Q: The starting design is a 67-residue minibinder: SKNRVTETVETDDDIIITVTDDDAVMEFVFDKDGNLLTFEMVADNFMGYKIPKTVDEDERPSVKVTN

Its target is a thiamine-binding protein from Intrasporangium: MLIAFSVAPTVAADDTGSVSDAVASAIRLVRESGLPHRTDAMFTTVEGEWDECMALVKRCCDVIAEVSPRVGLVLKADIRPGFTGELDGKLERLEAALERQDG

Structure prediction before any mutation:
Amino acid sequence: MLIAFSVAPTVAADDTGSVSDAVASAIRLVRESGLPHRTDAMFTTVEGEWDECMALVKRCCDVIAEVSPRVGLVLKADIRPGFTGELDGKLERLEAALERQDG
Amino acid sequence: SKNRVTETVETDDDIIITVTDDDAVMEFVFDKDGNLLTFEMVADNFMGYKIPKTVDEDERPSVKVTN
Repeated sequence: MLIAFSVAPTVAADDTGSVSDAVASAIRLVRESGLPHRTDAMFTTVEGEWDECMALVKRCCDVIAEVSPRVGLVLKADIRPGFTGELDGKLERLEAALERQDG
Repeated sequence: SKNRVTETVETDDDIIITVTDDDAVMEFVFDKDGNLLTFEMVADNFMGYKIPKTVDEDERPSVKVTN
């Protein structure tokens, strides 16, 4: 399945360096997970099984919670059993469908 | 204690359940067999969560937030 999520502190701490360190630690958790992933300016997208993806999101939230009294989470999951390579495959299928409709 | 509102919409292909409480807004989309297809959440904190992977048509999903 694909899961796209954004985790951010809702209240800046007095030490903005600690917030930056916590965000970097959350990104490192994603990289160390070994799951296929992509991070853009707003979201991190991860491909994996439900339990491992949700555990990863939980750990990312926990790291941010160490420096922020509240943690903002936006999350969307697309549950596709038995298929991999969805990070790029969804865009490729959409482009192909748009080209077919141009007849 | 949380104030929870659950709304269910059945389409031709899907069952859409929206849960709103004091901490989060969630949307579950299930197929007609009750399998979860998509899940969305906007929350102040993801403290710990049990998301149902299936639902009976008469059964509402529950979201548990634990500290």

How does the binder sit?

A: Every structure and outcome here is computed, not measured. The binder's fourth strand pairs, backbone to backbone, with the target strand spanning Leu73 to Ile79. Binder Leu36, Phe39 and Phe46 cover a hydrophobic surface including target Trp50, Leu73, Leu75 and Ile79. Binder Glu40 and Asp44 form salt bridges with target Lys76 and Arg70, respectively.

Q: On that binder strand, Thr38 grazes target Ala77 to Ile79, while loop residues Met47, Gly48 and Lys50 have no lasting contacts. Do Thr38Ser, Met47Gln, Gly48Asp and Lys50Thr together help, hurt or do neither?

A: They are predicted to help, and this becomes the baseline. Asp48 meets target Lys58. Binder Met41, Asp44 and Phe46 add contacts with target Leu73, Thr10 and Val71, respectively, though Ile51 leaves target Met54. The loop may sit better, but no single substitution can take credit.

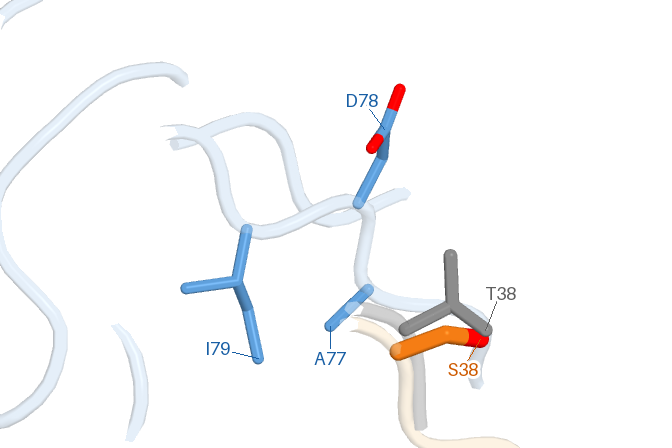
Thr38Ser beside target Ala77, Asp78 and Ile79, with the old side chain gray, the new orange and target residues blue. In every panel, a dashed line is a polar contact in that particular model; only those that persist from model to model count as bonds in the text.

Q: Glu40 and Asp44 hold their salt bridges, Val42 touches target Val74, and Asp48 touches target Lys58. After Glu40Lys, Val42Asn, Asp44Glu and Asp48Asn, is binding more or less avid?

A: Far less, by prediction, with no reliable placement of the binder. Lys40 may repel target Lys76, though the other substitutions could contribute.

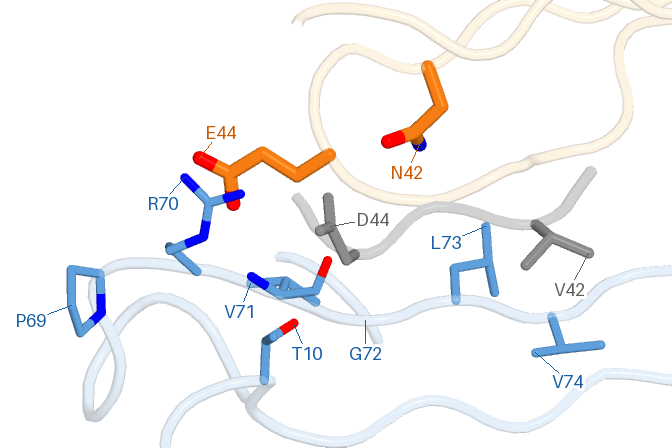
Asp44Glu and Val42Asn overlaid on the earlier pose, near target Thr10, Arg70 and Val74.

Q: Loop residue Leu36 touches target Trp50 and Ile79, Glu40 pairs with target Lys76, Met41 bonds to target Leu75's backbone, and loop residue Phe46 contacts target Cys61, Val71 and Leu73. How does Leu36Val with Glu40Leu, Met41Pro and Phe46Tyr rank against the baseline?

A: The baseline is predicted to bind far more strongly, and the variant's position is uncertain. Proline lacks the amide hydrogen used in strand pairing, and Leu40 cannot form a salt bridge; either could matter.

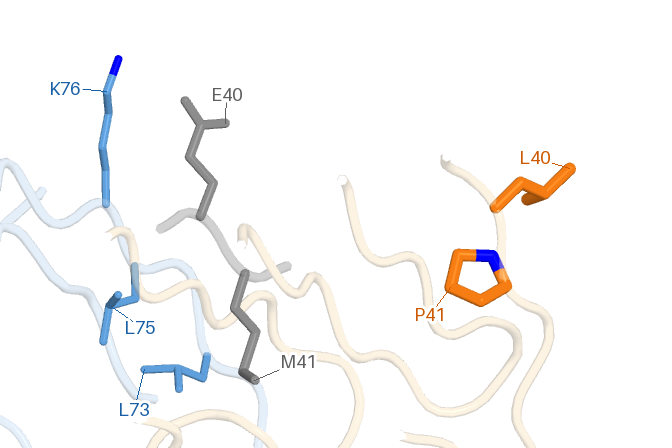
Glu40Leu and Met41Pro overlaid on the earlier pose, near target Leu73, Leu75 and Lys76.

Q: Glu59, in a binder loop, makes no regular contact. How would you rate Glu59Gly?

A: It helps in the predictions and is carried forward. Gly59 makes no contact either, but binder Ile51 gains a backbone hydrogen bond to target Trp50. Glycine's flexibility may let the loop settle differently.

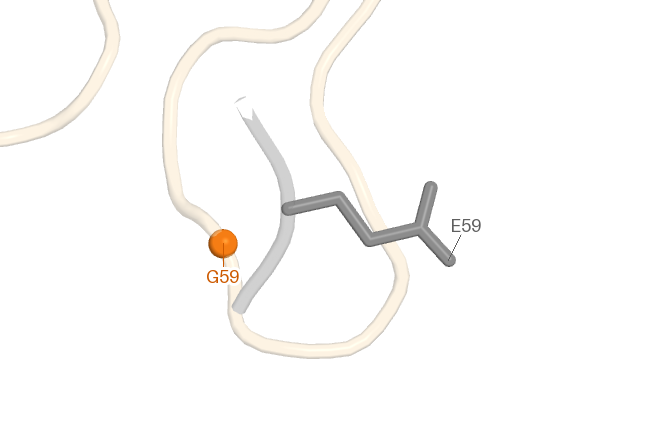
Glu59Gly in overlay, with no target residue close enough to draw.

Q: Third-strand Val25 and loop residue Arg60 also stay off the target. Is binding more or less avid after Val25Ala and Arg60Lys?

A: More avid, as modelled, so both join the baseline. Neither touches the target. Binder Phe39, Asp44 and Phe46 gain packing against target Met54, Arg70 and Val57, respectively. Asp48 leaves target Lys58, and hydrogen bonds from Asp44 to target Thr10 and Phe46 to target Val71 disappear. The benefit seems indirect.

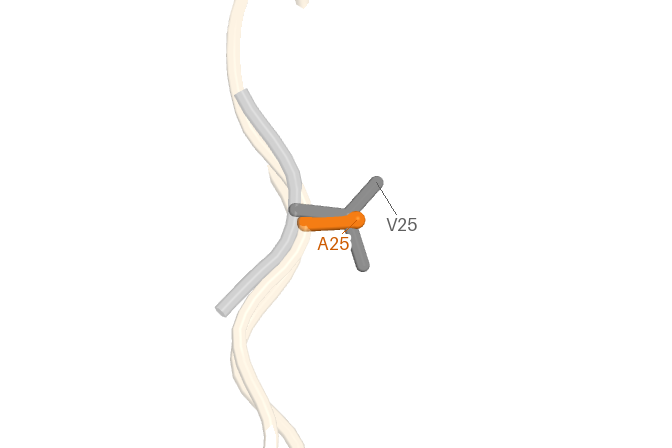
Val25Ala, with no target residue close enough to draw.

Q: Leu36 rests against target Trp50 and Ile79, and Phe46 now against target Val57, Lys58, Cys61 and Leu73. Which binds more strongly, Leu36Ile with Phe46Tyr or the baseline?

A: The baseline, by prediction. Ile36 keeps the same partners. Tyr46 trades target Val57 and Lys58 for Val71, to which binder Asn45 loses its hydrogen bonds. The added hydroxyl may suit this hydrophobic patch poorly, although its effect is not isolated.

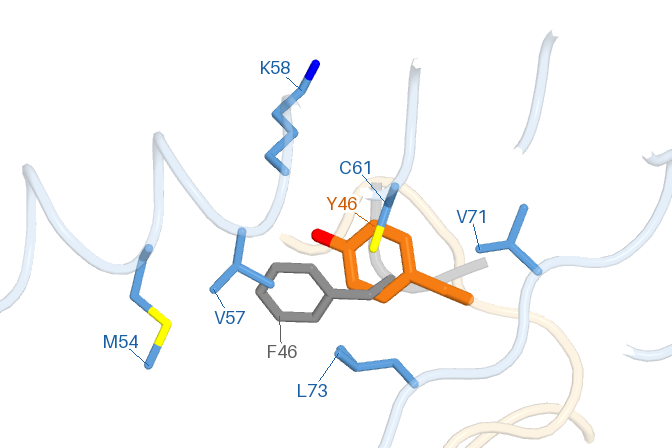
Phe46Tyr among target Val57, Lys58, Cys61, Val71 and Leu73.

Q: Loop residue Asn35 brushes target Pro81, and strand residue Phe39 nestles against target Trp50, Met54 and Leu75. Do Asn35Phe and Phe39Glu help or hurt?

A: They hurt predicted binding greatly, leaving no convincing complex. Putting a charge where an aromatic ring covers nonpolar side chains is a plausible cause.

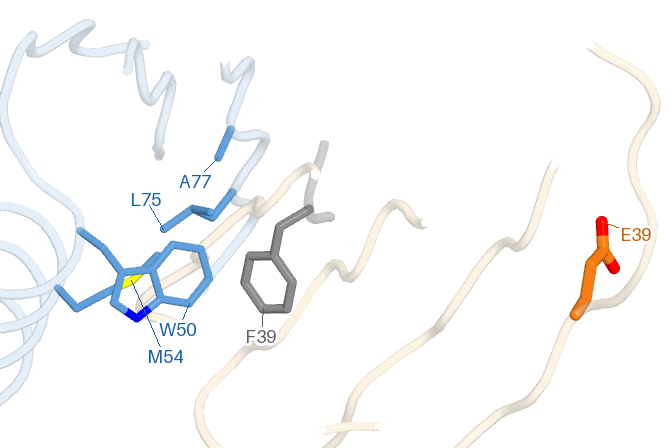
Phe39Glu overlaid on the earlier pose, near target Trp50, Met54, Leu75 and Ala77.

Q: Loop residue Lys53 lies against target Trp50. Does Lys53Met make binding more or less avid?

A: Apparently neither; predicted binding is about the same, so the baseline stays. Met53 also lies against target Trp50, suggesting that this contact needs no charge.

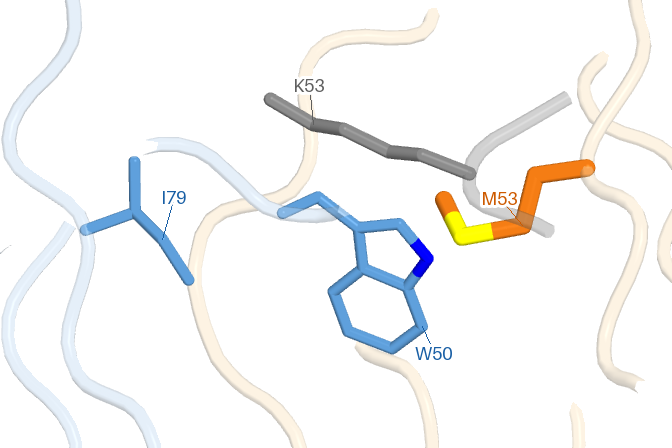
Lys53Met beside target Trp50 and Ile79.

Q: Third-strand Phe28 grazes target Trp50, Leu37 bonds to target Ile79's backbone, Asp44 pairs with target Arg70, and loop residue Tyr49 brushes target Lys58. Where does Phe28Met with Leu37Glu, Asp44Phe and Tyr49Asp rank?

A: Far below the baseline in computed binding, without a dependable arrangement. Losing Asp44's salt bridge may contribute, but the effects cannot be separated.

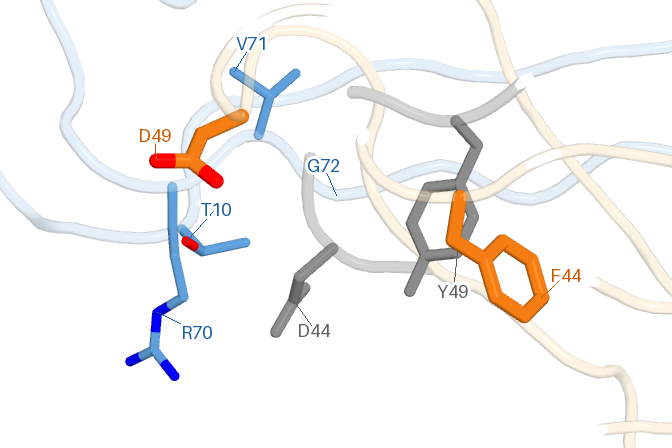
Asp44Phe and Tyr49Asp overlaid on the earlier pose, with target Thr10, Arg70, Val71 and Gly72.

Q: Leu36, Leu37 and Phe46 sit as before, and Val42 now only skims target Leu73 and Val74. How do Leu36Val, Leu37Phe, Val42Pro and Phe46Tyr rate together?

A: They are predicted to hurt severely, and the contacts are uncertain. Proline may distort the pairing strand, though Phe46Tyr also appears in other weaker variants.

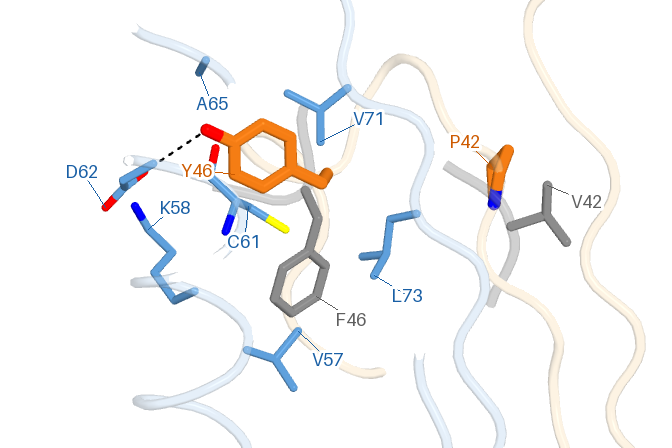
Phe46Tyr and Val42Pro, with target Val57, Cys61, Val71 and Leu73.

Q: Phe28 lightly touches target Trp50, beside Leu36's contacts with target Trp50 and Ile79. Is binding tighter or looser after Phe28Leu and Leu36Trp?

A: It is modelled as roughly unchanged, so neither is kept. Trp36 retains both partners, while Leu28 and Lys53 lose touch with the target. Position 36 seems to accommodate a larger hydrophobic group, at least alongside Leu28.

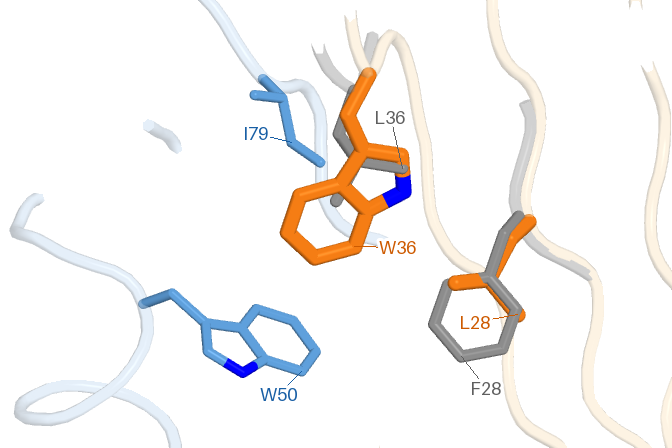
Leu36Trp and Phe28Leu beside target Trp50 and Ile79.

Q: With Leu36 on that same patch and Tyr49 just reaching target Lys58, how do Leu36Glu and Tyr49Glu compare with the baseline?

A: The baseline is expected to bind much more strongly, and the variant finds no clear seat. A carboxylate probably suits target Trp50 and Ile79 poorly, though Tyr49Glu may share responsibility.

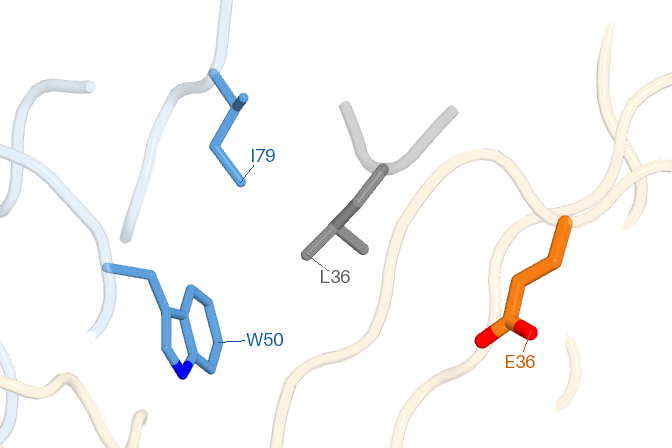
Leu36Glu overlaid on the earlier pose, near target Trp50 and Ile79.

Q: In the binder loop, Asn45 hydrogen-bonds to target Val71, Gln47 contacts target Cys61 and Asp62, and Pro52 grazes target Trp50, where Lys53 rests. Do Asn45Ser, Gln47Val, Pro52Glu and Lys53Ile help or hurt?

A: They hurt, by prediction. Ser45 touches target Arg70 but lacks those hydrogen bonds, Val47 and Glu52 lose contact, and Ile53 only brushes target Trp50. Binder Phe46 also shifts from target Val57 and Lys58 toward Val71. The loop probably grips the target helix less well.

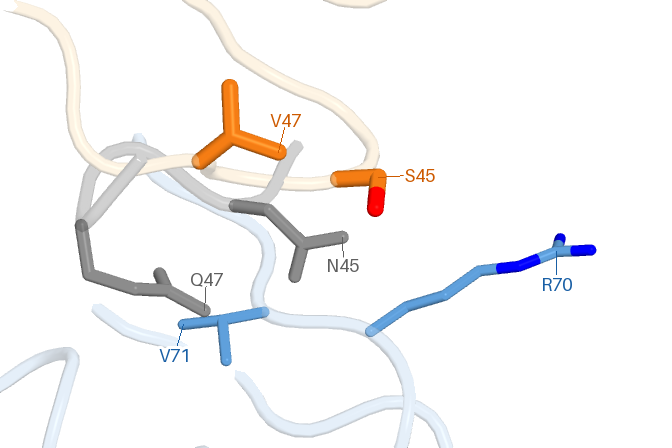
Asn45Ser and Gln47Val in overlay, with target Arg70 and Val71.

Q: Ser38 and Val42 skim the target strand, while Phe39 and Phe46 occupy their hydrophobic patches. After Ser38Lys, Phe39Asn, Val42Ala and Phe46Glu, is binding more or less avid?

A: Much less, as computed, with no trustworthy geometry. Replacing both rings with polar groups likely removes much of the nonpolar packing.

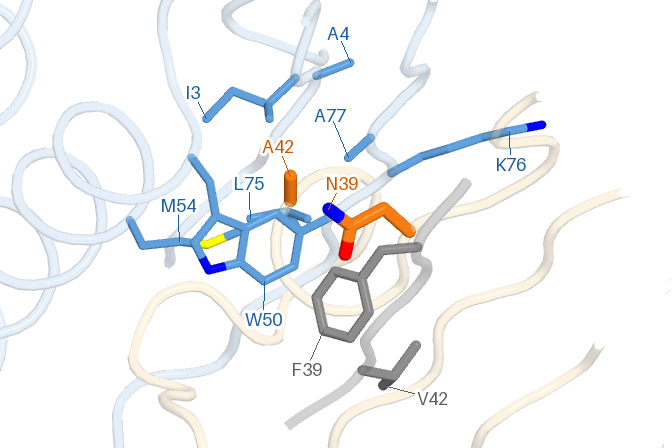
Phe39Asn and Val42Ala overlaid on the earlier pose, near target Trp50, Met54 and Leu75.

Q: First-strand Val9 has no persistent target contact. Which is stronger, Val9Lys or the baseline?

A: They look equivalent in the predictions, so Val9 stays. Binder Phe46 adds a contact with target Met54, but Lys9 remains off the interface, which probably explains the tolerance.

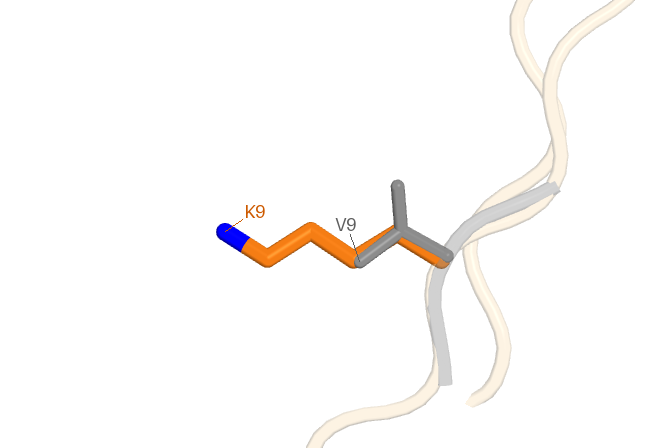
Val9Lys, with no target residue close enough to draw.

Q: Fourth-strand Ala43 bonds to target Leu73's backbone. Is Ala43Lys helpful, harmful or neutral?

A: Very harmful to predicted binding. The backbone bond survives, but Asp44 loses packing against target Arg70, Asn45 a hydrogen bond to target Val71, and Phe46 its contact with target Val57, while gaining others. The long, charged side chain may displace the adjoining loop.

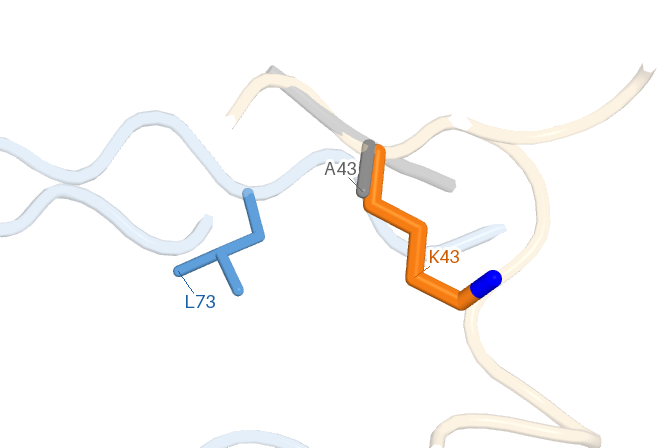
Ala43Lys beside target Leu73.

Q: Which design is best overall?

A: The one carrying Val25Ala, Thr38Ser, Met47Gln, Gly48Asp, Lys50Thr, Glu59Gly and Arg60Lys. Its interface is confidently modelled, and its predicted binding is far better than the starting design's.

Its sequence is: SKNRVTETVETDDDIIITVTDDDAAMEFVFDKDGNLLSFEMVADNFQDYTIPKTVDEDGKPSVKVTN

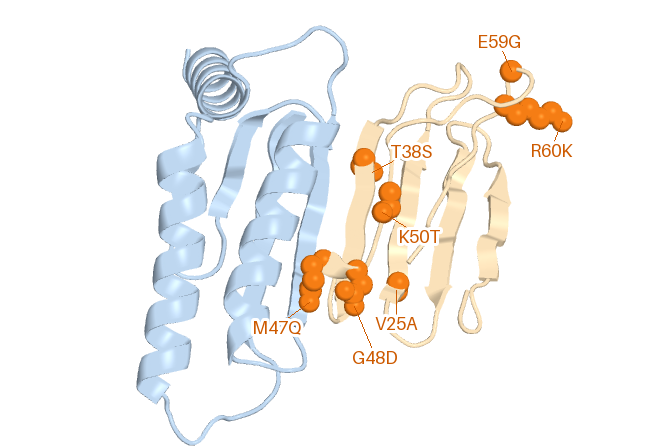
The final complex, with the target pale blue, the binder pale orange and side chains that differ from the start as orange spheres.

Q: What does this target want from a binder?

A: The predictions favor backbone pairing from binder positions 37, 39, 41, 43 and 45 to target Ile79, Ala77, Leu75, Leu73 and Val71. Alongside, they favor a hydrophobic residue at 36, phenylalanines at 39 and 46, and small alanine at 43. Acidic residues at 40 and 44 complement target Lys76 and Arg70, while binder Asn45 and Gln47 seat the loop, and either lysine or methionine serves at 53. Substitutions away from the interface can also help.

They disfavor lysine at 43, prolines in the pairing strand, polar or charged replacements at 36, 39 and 46, and loss of the salt bridges. Only the first of those warnings rests on a single substitution; the others are inferred from combinations.